# Reshaping a minibinder's interface with a DUF2789 protein

The target was a DUF2789 domain-containing protein from Pseudomonadota, or possibly one domain of it: MEQPIHSLASLFKQLGLDADDASIDAFIAQHSPLPEGMKISEAPFWTPAQAALLKEEILEDADWAVVVDELNVRLHPQH

The starting design was a minibinder of 83 residues: SRRARIKLRIFEEILKILREAKKVMPGFKGLEELEELKPRVAEGDVSVNLNIYAVIYEMKKEKKLRKYAKEVRKLAREILRLN

Folding the sequences together gives this model.
């Protein structure tokens, strides 16, 4: 039986981004921090297609919730 | 693989919808943009779904194409769930 593995890497692949650890770290470093209160789907660096995929499909799917939360935390670092 | 064959069948249904959209709006380029990606779907390239969503986004800008955009989105969601 094949079960989907939801990881930060698999999210990046769905978004058409390089999904190796270094590329993920570079993406987060480039775009962190998001403005306080900005939802991840509203970030200006997504293409319209990426924003639509996040907003309409990924954020509506509970199976992605943990991965999305991880990315959101990394893009909103707190001290 | 079996998943790749299923995704390809769904993708072909998307192309059928885009052919109807092109009849309504002959300048619509989404059909040609996705048609060339068929080998990538057969190979299991999950990022093709992003290209489909880009076409959906362009279709939603045109009032007369919005019903086709909804149909394509339903099929794109099925592909996404198989990825």
């Amino acid at each position: 039986m094949e079960q989907p593995i939801h990881s930060l890497a698999s999210l990046f692949k769905q978004l058409g981004l390089d999904a190796d650890d270094a590329s993920i770290d570079a993406f987060i470093a480039q775009h962190s921090p998001l403005p306080e209160g900005m939802k991840i789907s509203e970030a200006p660096f997504w293409t319209p297609a990426q924003a639509a995929l996040l907003k309409e499909e990924i954020l509506e799917d509970a199976d992605w919730a943990v991965v999305v939360d991880e990315l959101n935390v990394r893009l909103h670092p707190q001290h | 693989s079996r998943r790749a064959r299923i995704k390809l069948r769904i993708f072909e249904e998307i192309l059928k919808i885009l052919r109807e959209a092109k009849k309504v709006m002959p300048g619509f380029k989404g059909l040609e943009e996705l048609e060339e990606l068929k080998p990538r779907v057969a190979e299991g390239d999950v990022s093709v779904n992003l290209n489909i969503y880009a076409v959906i986004y362009e279709m939603k800008k045109e009032k007369k194409l919005r019903k086709y955009a909804k149909e394509v989105r339903k099929l794109a969601r099925e592909i996404l769930r198989l990825n």

The site was largely helical, with a nonpolar patch formed by the target's Leu15, Pro48, Ala49 and Leu53 beside its acidic Glu56 and Glu57. The binder laid helix 3 across the patch, while helix 4 presented arginines to the glutamates and a leucine to the adjoining surface.

Each candidate was made from the best design so far, the incumbent, and compared with it. All structures and changes in binding were predicted by computation, and none was checked by measurement.

## The rim of the site and the binder's C-terminus

The first candidate had tryptophan in place of Ala54, on helix 3, and its modelled binding dropped. The alanine had only grazed the target's Ala49, and with tryptophan the binder could not be placed reliably. There was probably too little room for so large a ring. The starting design remained the incumbent.

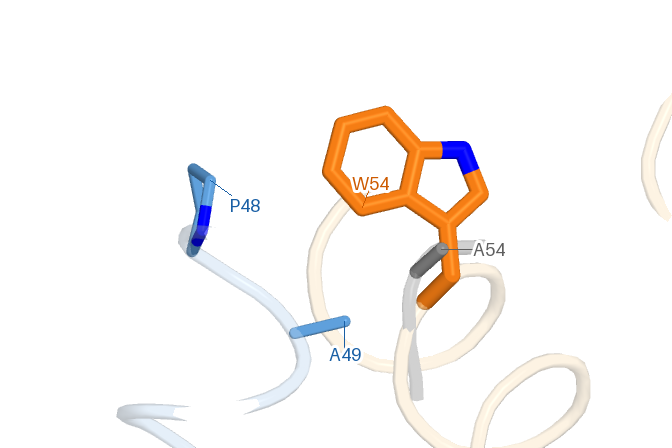
Tryptophan in place of Ala54 near target Pro48 and Ala49, with the old side chain gray, the new one orange and the target's residues blue. Here and below, any dashes link polar atoms that lie close in one sampled model; a bond that most other predictions lack is treated as absent in the text.

When the binder carried tyrosine in place of Asn83, its C-terminal residue, predicted affinity held steady. Asparagine had brushed the target's Gln14, and tyrosine added only glancing contact with target Pro4 and Ile5. Elsewhere, binder Asn49 gained a hydrogen bond to Gln14, while binder Leu80 lost its packing against target Leu53. The substitution was not kept.

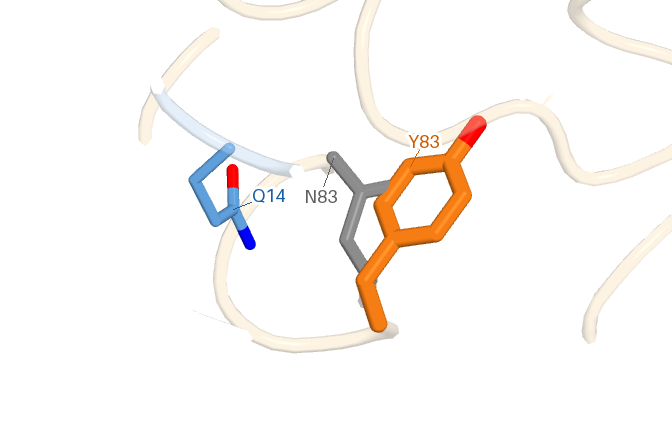
Tyrosine in place of Asn83, beside target Gln14.

Incorporating methionine in place of Tyr57 and lysine in place of Arg77 left computed affinity about the same. On helix 3, methionine rested against target Ala52, whereas tyrosine had met target Pro48. On helix 4, lysine still touched target Glu57 but lacked arginine's salt bridge to it. The two effects may have been small or may have cancelled, and neither substitution was carried forward.

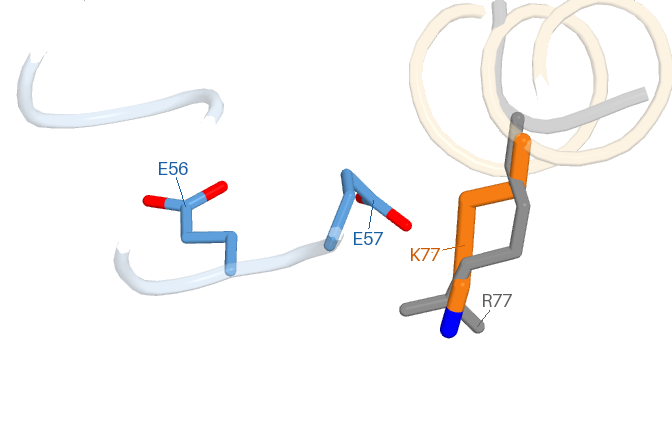
Lysine in place of Arg77, with target Glu56 and Glu57.

The variant with lysine in place of Arg73, on helix 4, was predicted to keep the incumbent's affinity. Arginine's broad charged tip had bridged the target's Glu56 and Glu57, whereas lysine packed and paired with Glu56 alone. The bridge to Glu57 therefore seemed to add little here. Arg73 stayed.

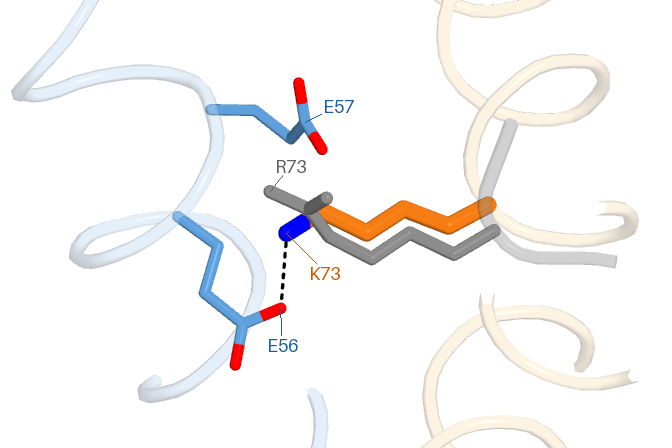
Lysine in place of Arg73, with target Glu56 and Glu57.

Introducing isoleucine in place of Tyr57 brought an improvement in predicted binding. Both side chains lay against the target's Pro48, so the contacts alone did not explain the gain. A compact, branched hydrocarbon may have fitted the proline ring better than a bulky phenol. This candidate became the incumbent.

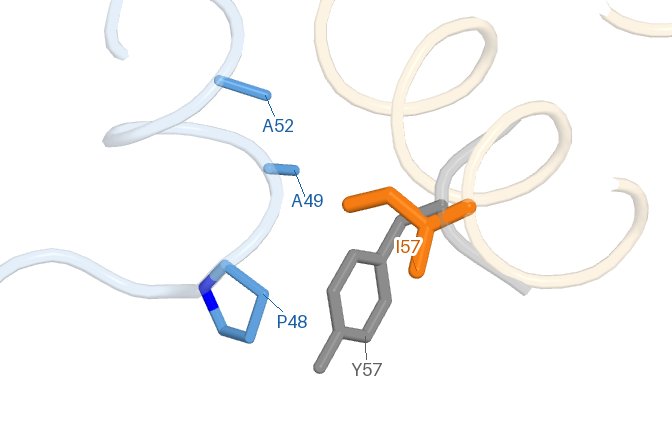
Isoleucine in place of Tyr57, near target Pro48, Ala49 and Ala52.

## Helix 3 and the nonpolar patch

Glycine in place of Leu50 was tried together with tryptophan in place of Tyr53, and modelled binding fell sharply. Leu50 had nestled among the target's Leu15, Ala49, Gln50 and Leu53. Tyr53 had lain against target Leu53 and Glu57, hydrogen-bonding to the latter. The candidate gave no dependable bound structure. Glycine removes packing and tends to destabilize helices, while tryptophan is larger than tyrosine and lacks its hydroxyl, so either could have been responsible. Both were discarded.

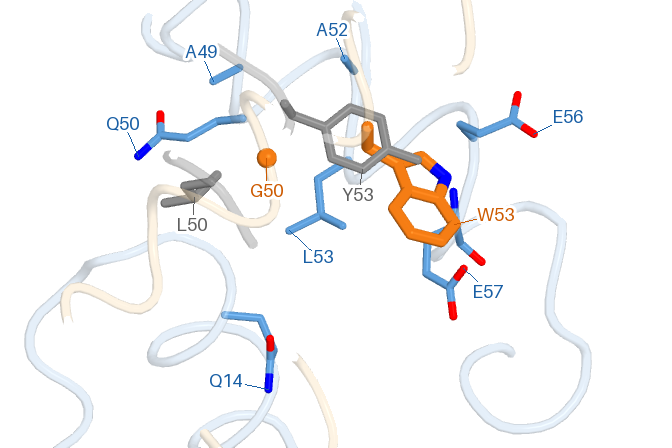
Glycine in place of Leu50 and tryptophan in place of Tyr53, with target residues including Ala49, Gln50, Leu53 and Glu57.

When the binder carried phenylalanine in place of Leu50, its expected affinity fell steeply. The leucine's close fit in the patch gave way to an uncertain binding position. Since phenylalanine is also hydrophobic, the likely problem was the size and rigidity of its ring. Leu50 was retained.

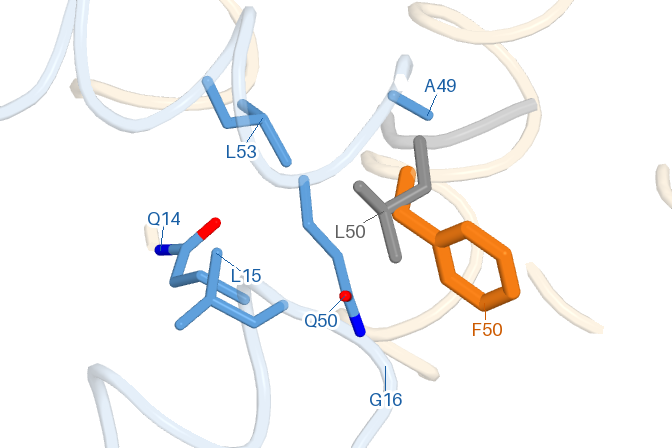
Phenylalanine in place of Leu50, among target residues including Leu15, Ala49, Gln50 and Leu53.

Incorporating isoleucine in place of Val46 and aspartate in place of Ser47 greatly reduced predicted affinity. At the start of helix 3, valine had pressed against the target's Lys13 and Gln14, while serine had skimmed those residues and Gly16. No trustworthy arrangement of the new complex emerged. Added bulk at position 46 or a charge close to the target's backbone at position 47 might have been at fault, but the effects could not be separated. The incumbent stood.

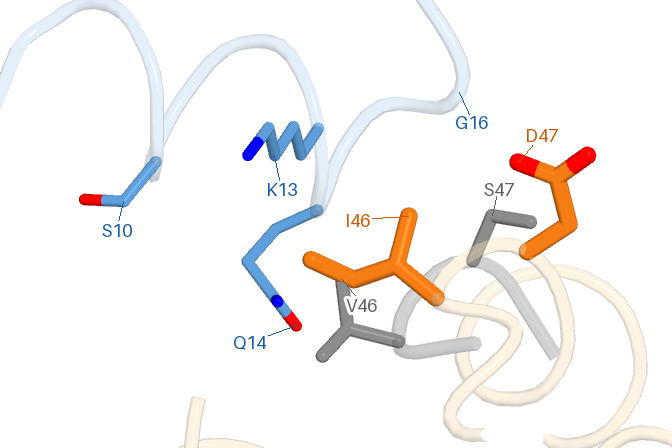
Isoleucine in place of Val46 and aspartate in place of Ser47, near target Ser10, Lys13, Gln14 and Gly16.

## Helix 4 and the surface around the target's Gln14

The variant with phenylalanine in place of Leu80, on helix 4, was predicted to gain affinity. In the incumbent, leucine had contacted the target's Leu53, Glu57 and Ile58. Phenylalanine kept Glu57 and Ile58 and, instead of Leu53, reached target Gln14 and Trp64, suggesting room for a broad ring beside the tryptophan. Binder Tyr53 also gained packing against target Ala52 and Glu56, although binder Arg73 lost its bridge to Glu57 and binder Asn83 its packing against Gln14. Phe80 joined Ile57 in the new incumbent.

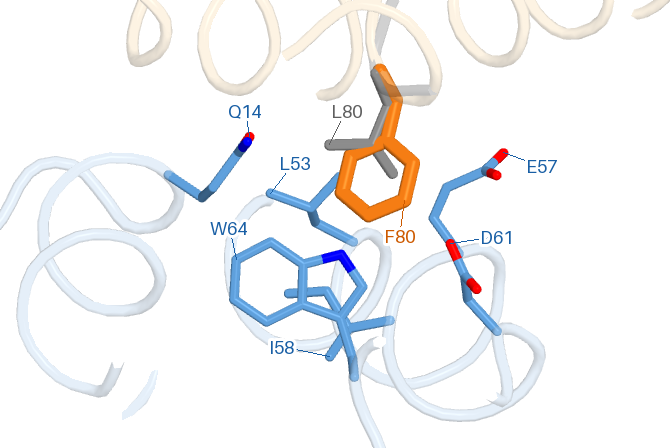
Phenylalanine in place of Leu80, with target Gln14, Leu53, Glu57, Ile58, Asp61 and Trp64.

Introducing methionine in place of Phe80 produced a decline in computed binding. Methionine reached the same target residues, though binder Arg77 lost a hydrogen bond to the backbone of target Glu56. Having the same neighbours need not mean fitting them equally well, and a flexible chain probably covered this surface less effectively than a flat ring. Phe80 stayed.

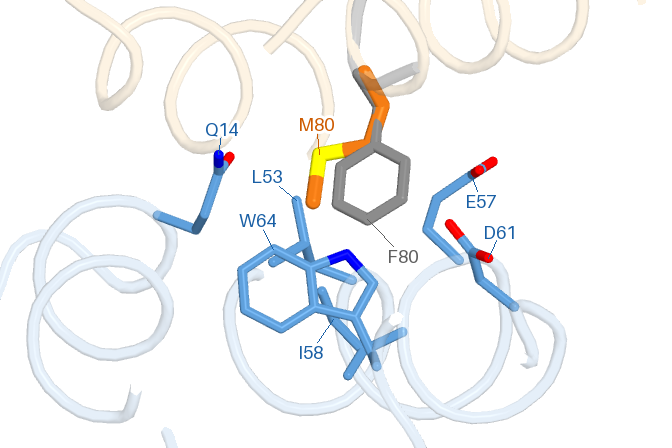
Methionine in place of Phe80, with target residues including Gln14, Glu57, Ile58 and Trp64.

Histidine was tried in place of Asn83, and modelled binding held steady. Asparagine had only skimmed the target's Pro4 and Gln14, and histidine was similarly loose against target Gln3 and Gln14. A hydrogen bond from binder Asn49 to Gln14 appeared again, with no evident net benefit. The incumbent was unchanged.

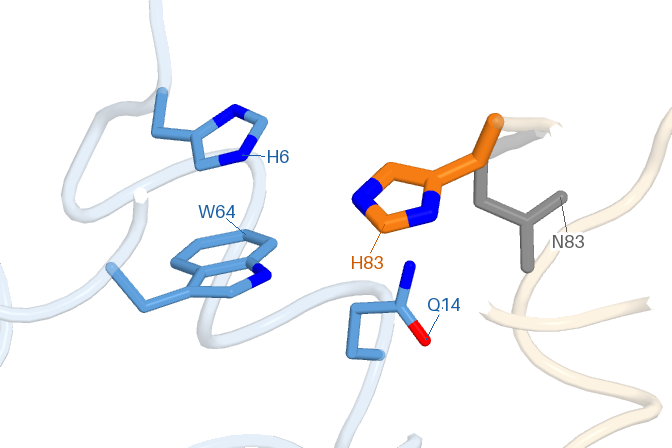
Histidine in place of Asn83, near target His6, Gln14 and Trp64.

When the binder carried aspartate in place of Asn49 and serine in place of Arg77, its predicted affinity rose greatly. On helix 3, Asn49 had made only faint contact with target Leu53, whereas aspartate hydrogen-bonded to target Gln14, whose amide is a good partner for a carboxylate. Arg77 had lain along target Glu57, formed salt bridges with it and target Glu60, and bonded to the backbone of target Glu56. Serine replaced all this with a hydrogen bond to Glu57.

Elsewhere in the binder, Val46 gained a backbone hydrogen bond to Gln14, Arg73 recovered its bridge to Glu57, and Lys60 lost its bridge to Glu56. The binder may have settled more snugly around Gln14, but neither substitution could be credited alone. Both passed into the new incumbent.

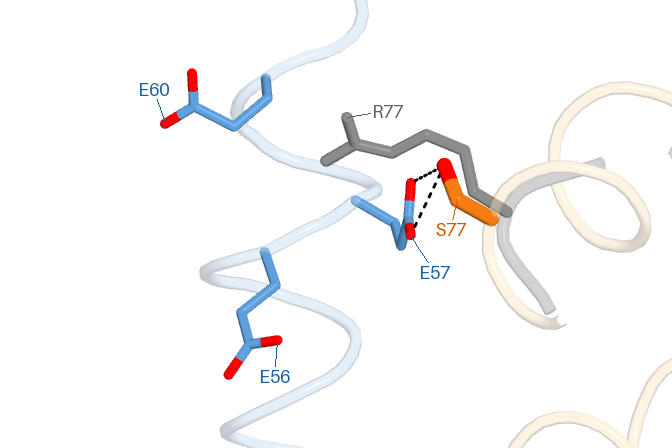
Serine in place of Arg77, with target Glu56, Glu57 and Glu60.

Incorporating alanine in place of Asn83 reduced expected affinity. In this incumbent the asparagine hydrogen-bonded to target Gln14. Alanine merely brushed Gln14 and target Pro4, and the backbone bond from binder Val46 to Gln14 vanished too. Tyrosine and histidine had perhaps been tolerated earlier because Asn83 then had no such bond to lose. Asn83 was kept.

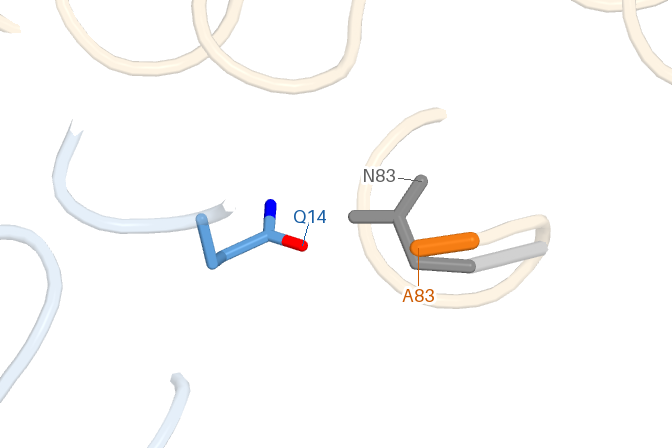
Alanine in place of Asn83, beside target Gln14.

## The packing faces of helices 3 and 4

The variant with asparagine in place of Val46 was predicted to lose a great deal of affinity. Valine had rested against the target's Lys13 and Gln14 and made a backbone hydrogen bond to the latter, but asparagine scarcely reached Gln14. The nonpolar side chain had probably helped hold the backbone in position for that bond. Val46 remained.

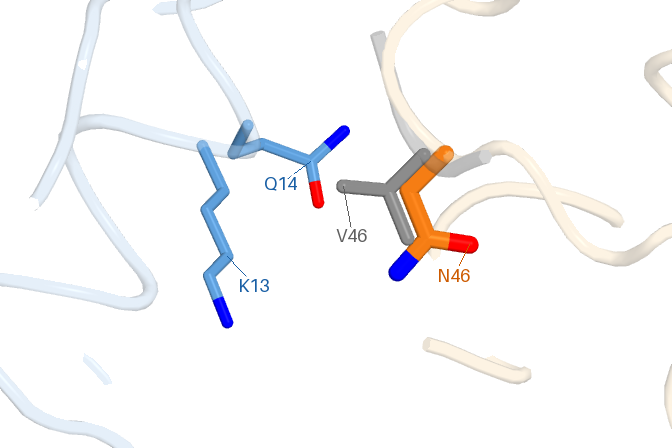
Asparagine in place of Val46, with target Lys13 and Gln14.

Introducing valine in place of Leu50 gave no clear shift in modelled binding. Valine kept contact with the target's Leu15 but gave up its Ala49, Gln50 and Leu53, while binder Tyr53 picked up Ala49, possibly in compensation. The position seemed to accept a smaller aliphatic group much more readily than an aromatic one. The incumbent kept its leucine.

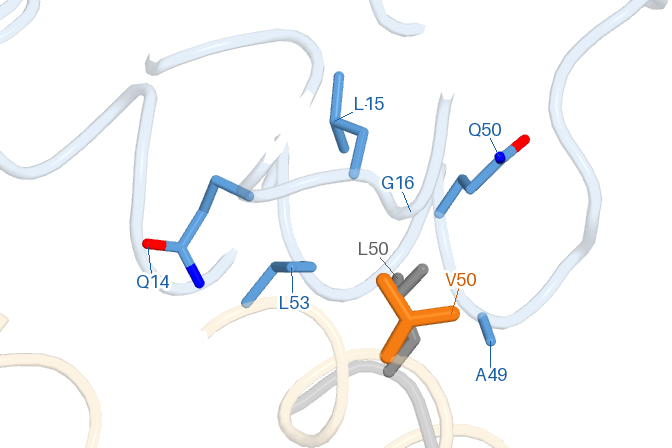
Valine in place of Leu50, among target residues including Leu15, Ala49, Gln50 and Leu53.

Arginine was tried in place of Phe80, and computed binding dropped heavily. The ring had by then been in contact with the target's Gln14, Leu53, Glu57, Ile58, Asp61 and Trp64. Arginine formed salt bridges with Glu57 and Asp61 but packed only against Glu57. Binder Lys60 regained its bridge to target Glu56, while binder Tyr53 lost its packing there. The new charge pairs apparently could not repay the lost nonpolar contact, and Phe80 was retained.

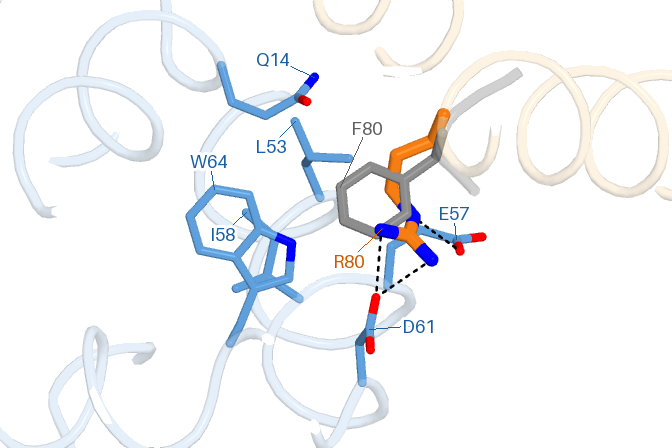
Arginine in place of Phe80, with target residues including Glu57, Ile58, Asp61 and Trp64.

When the binder carried isoleucine in place of Val46 and arginine in place of Tyr53, its predicted affinity fell far below the incumbent's. Valine had sat against target Lys13 and Gln14, and tyrosine had spanned target Ala52, Leu53, Glu56 and Glu57, with a hydrogen bond to Glu57. The candidate's placement was too uncertain to reveal new contacts. Losing the ring was a plausible cause, but so was Ile46, which had appeared in another poor pair and was never tried alone. Neither was adopted.

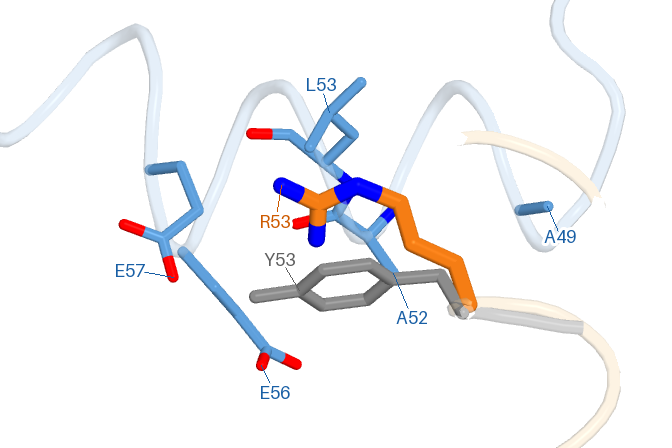
Arginine in place of Tyr53, with the variant laid onto the incumbent's pose, near target Ala49, Ala52, Leu53, Glu56 and Glu57.

## The interface as a whole

The best design overall carried Asp49, Ile57, Ser77 and Phe80, and was predicted to bind far better than the start, with a confidently modelled interface: SRRARIKLRIFEEILKILREAKKVMPGFKGLEELEELKPRVAEGDVSVDLNIYAVIIEMKKEKKLRKYAKEVRKLASEIFRLN

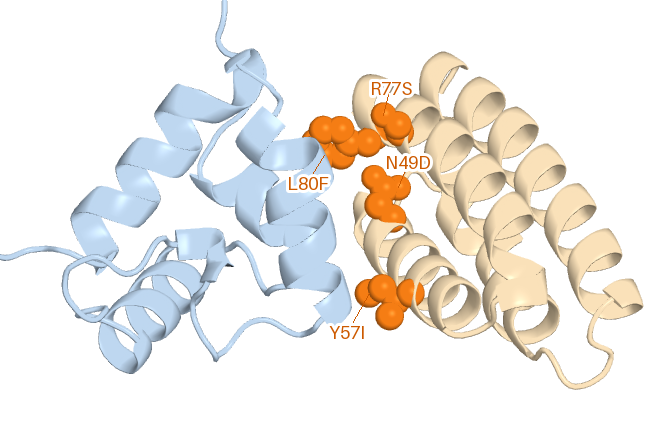
The whole final complex, with the target pale blue, the binder pale orange and the side chains that differ from the start as orange spheres.

The predictions favored nonpolar side chains sized to each part of the site. On helix 3, these were valine at position 46 against target Lys13 and Gln14, leucine or valine at 50 against target Leu15, and isoleucine at 57 against target Pro48. Binder Tyr53 linked the nonpolar patch to the glutamates, though it was never changed alone. On helix 4, phenylalanine was preferred at 80, beside target Ile58 and Trp64.

Among polar contacts, the predictions favored hydrogen bonds to target Gln14 from the binder's Asp49, Asn83 and Val46 backbone, and to target Glu57 from its Tyr53 and Ser77, with Asp49 and Ser77 supported only as a pair. Either arginine or lysine served at binder position 73, opposite target Glu56.

They disfavored large rings at binder positions 50 and 54, a polar amide at 46, methionine or arginine at 80, and alanine at 83. Even on this acidic surface, the models did not reward salt bridges gained at the expense of a well-fitted ring.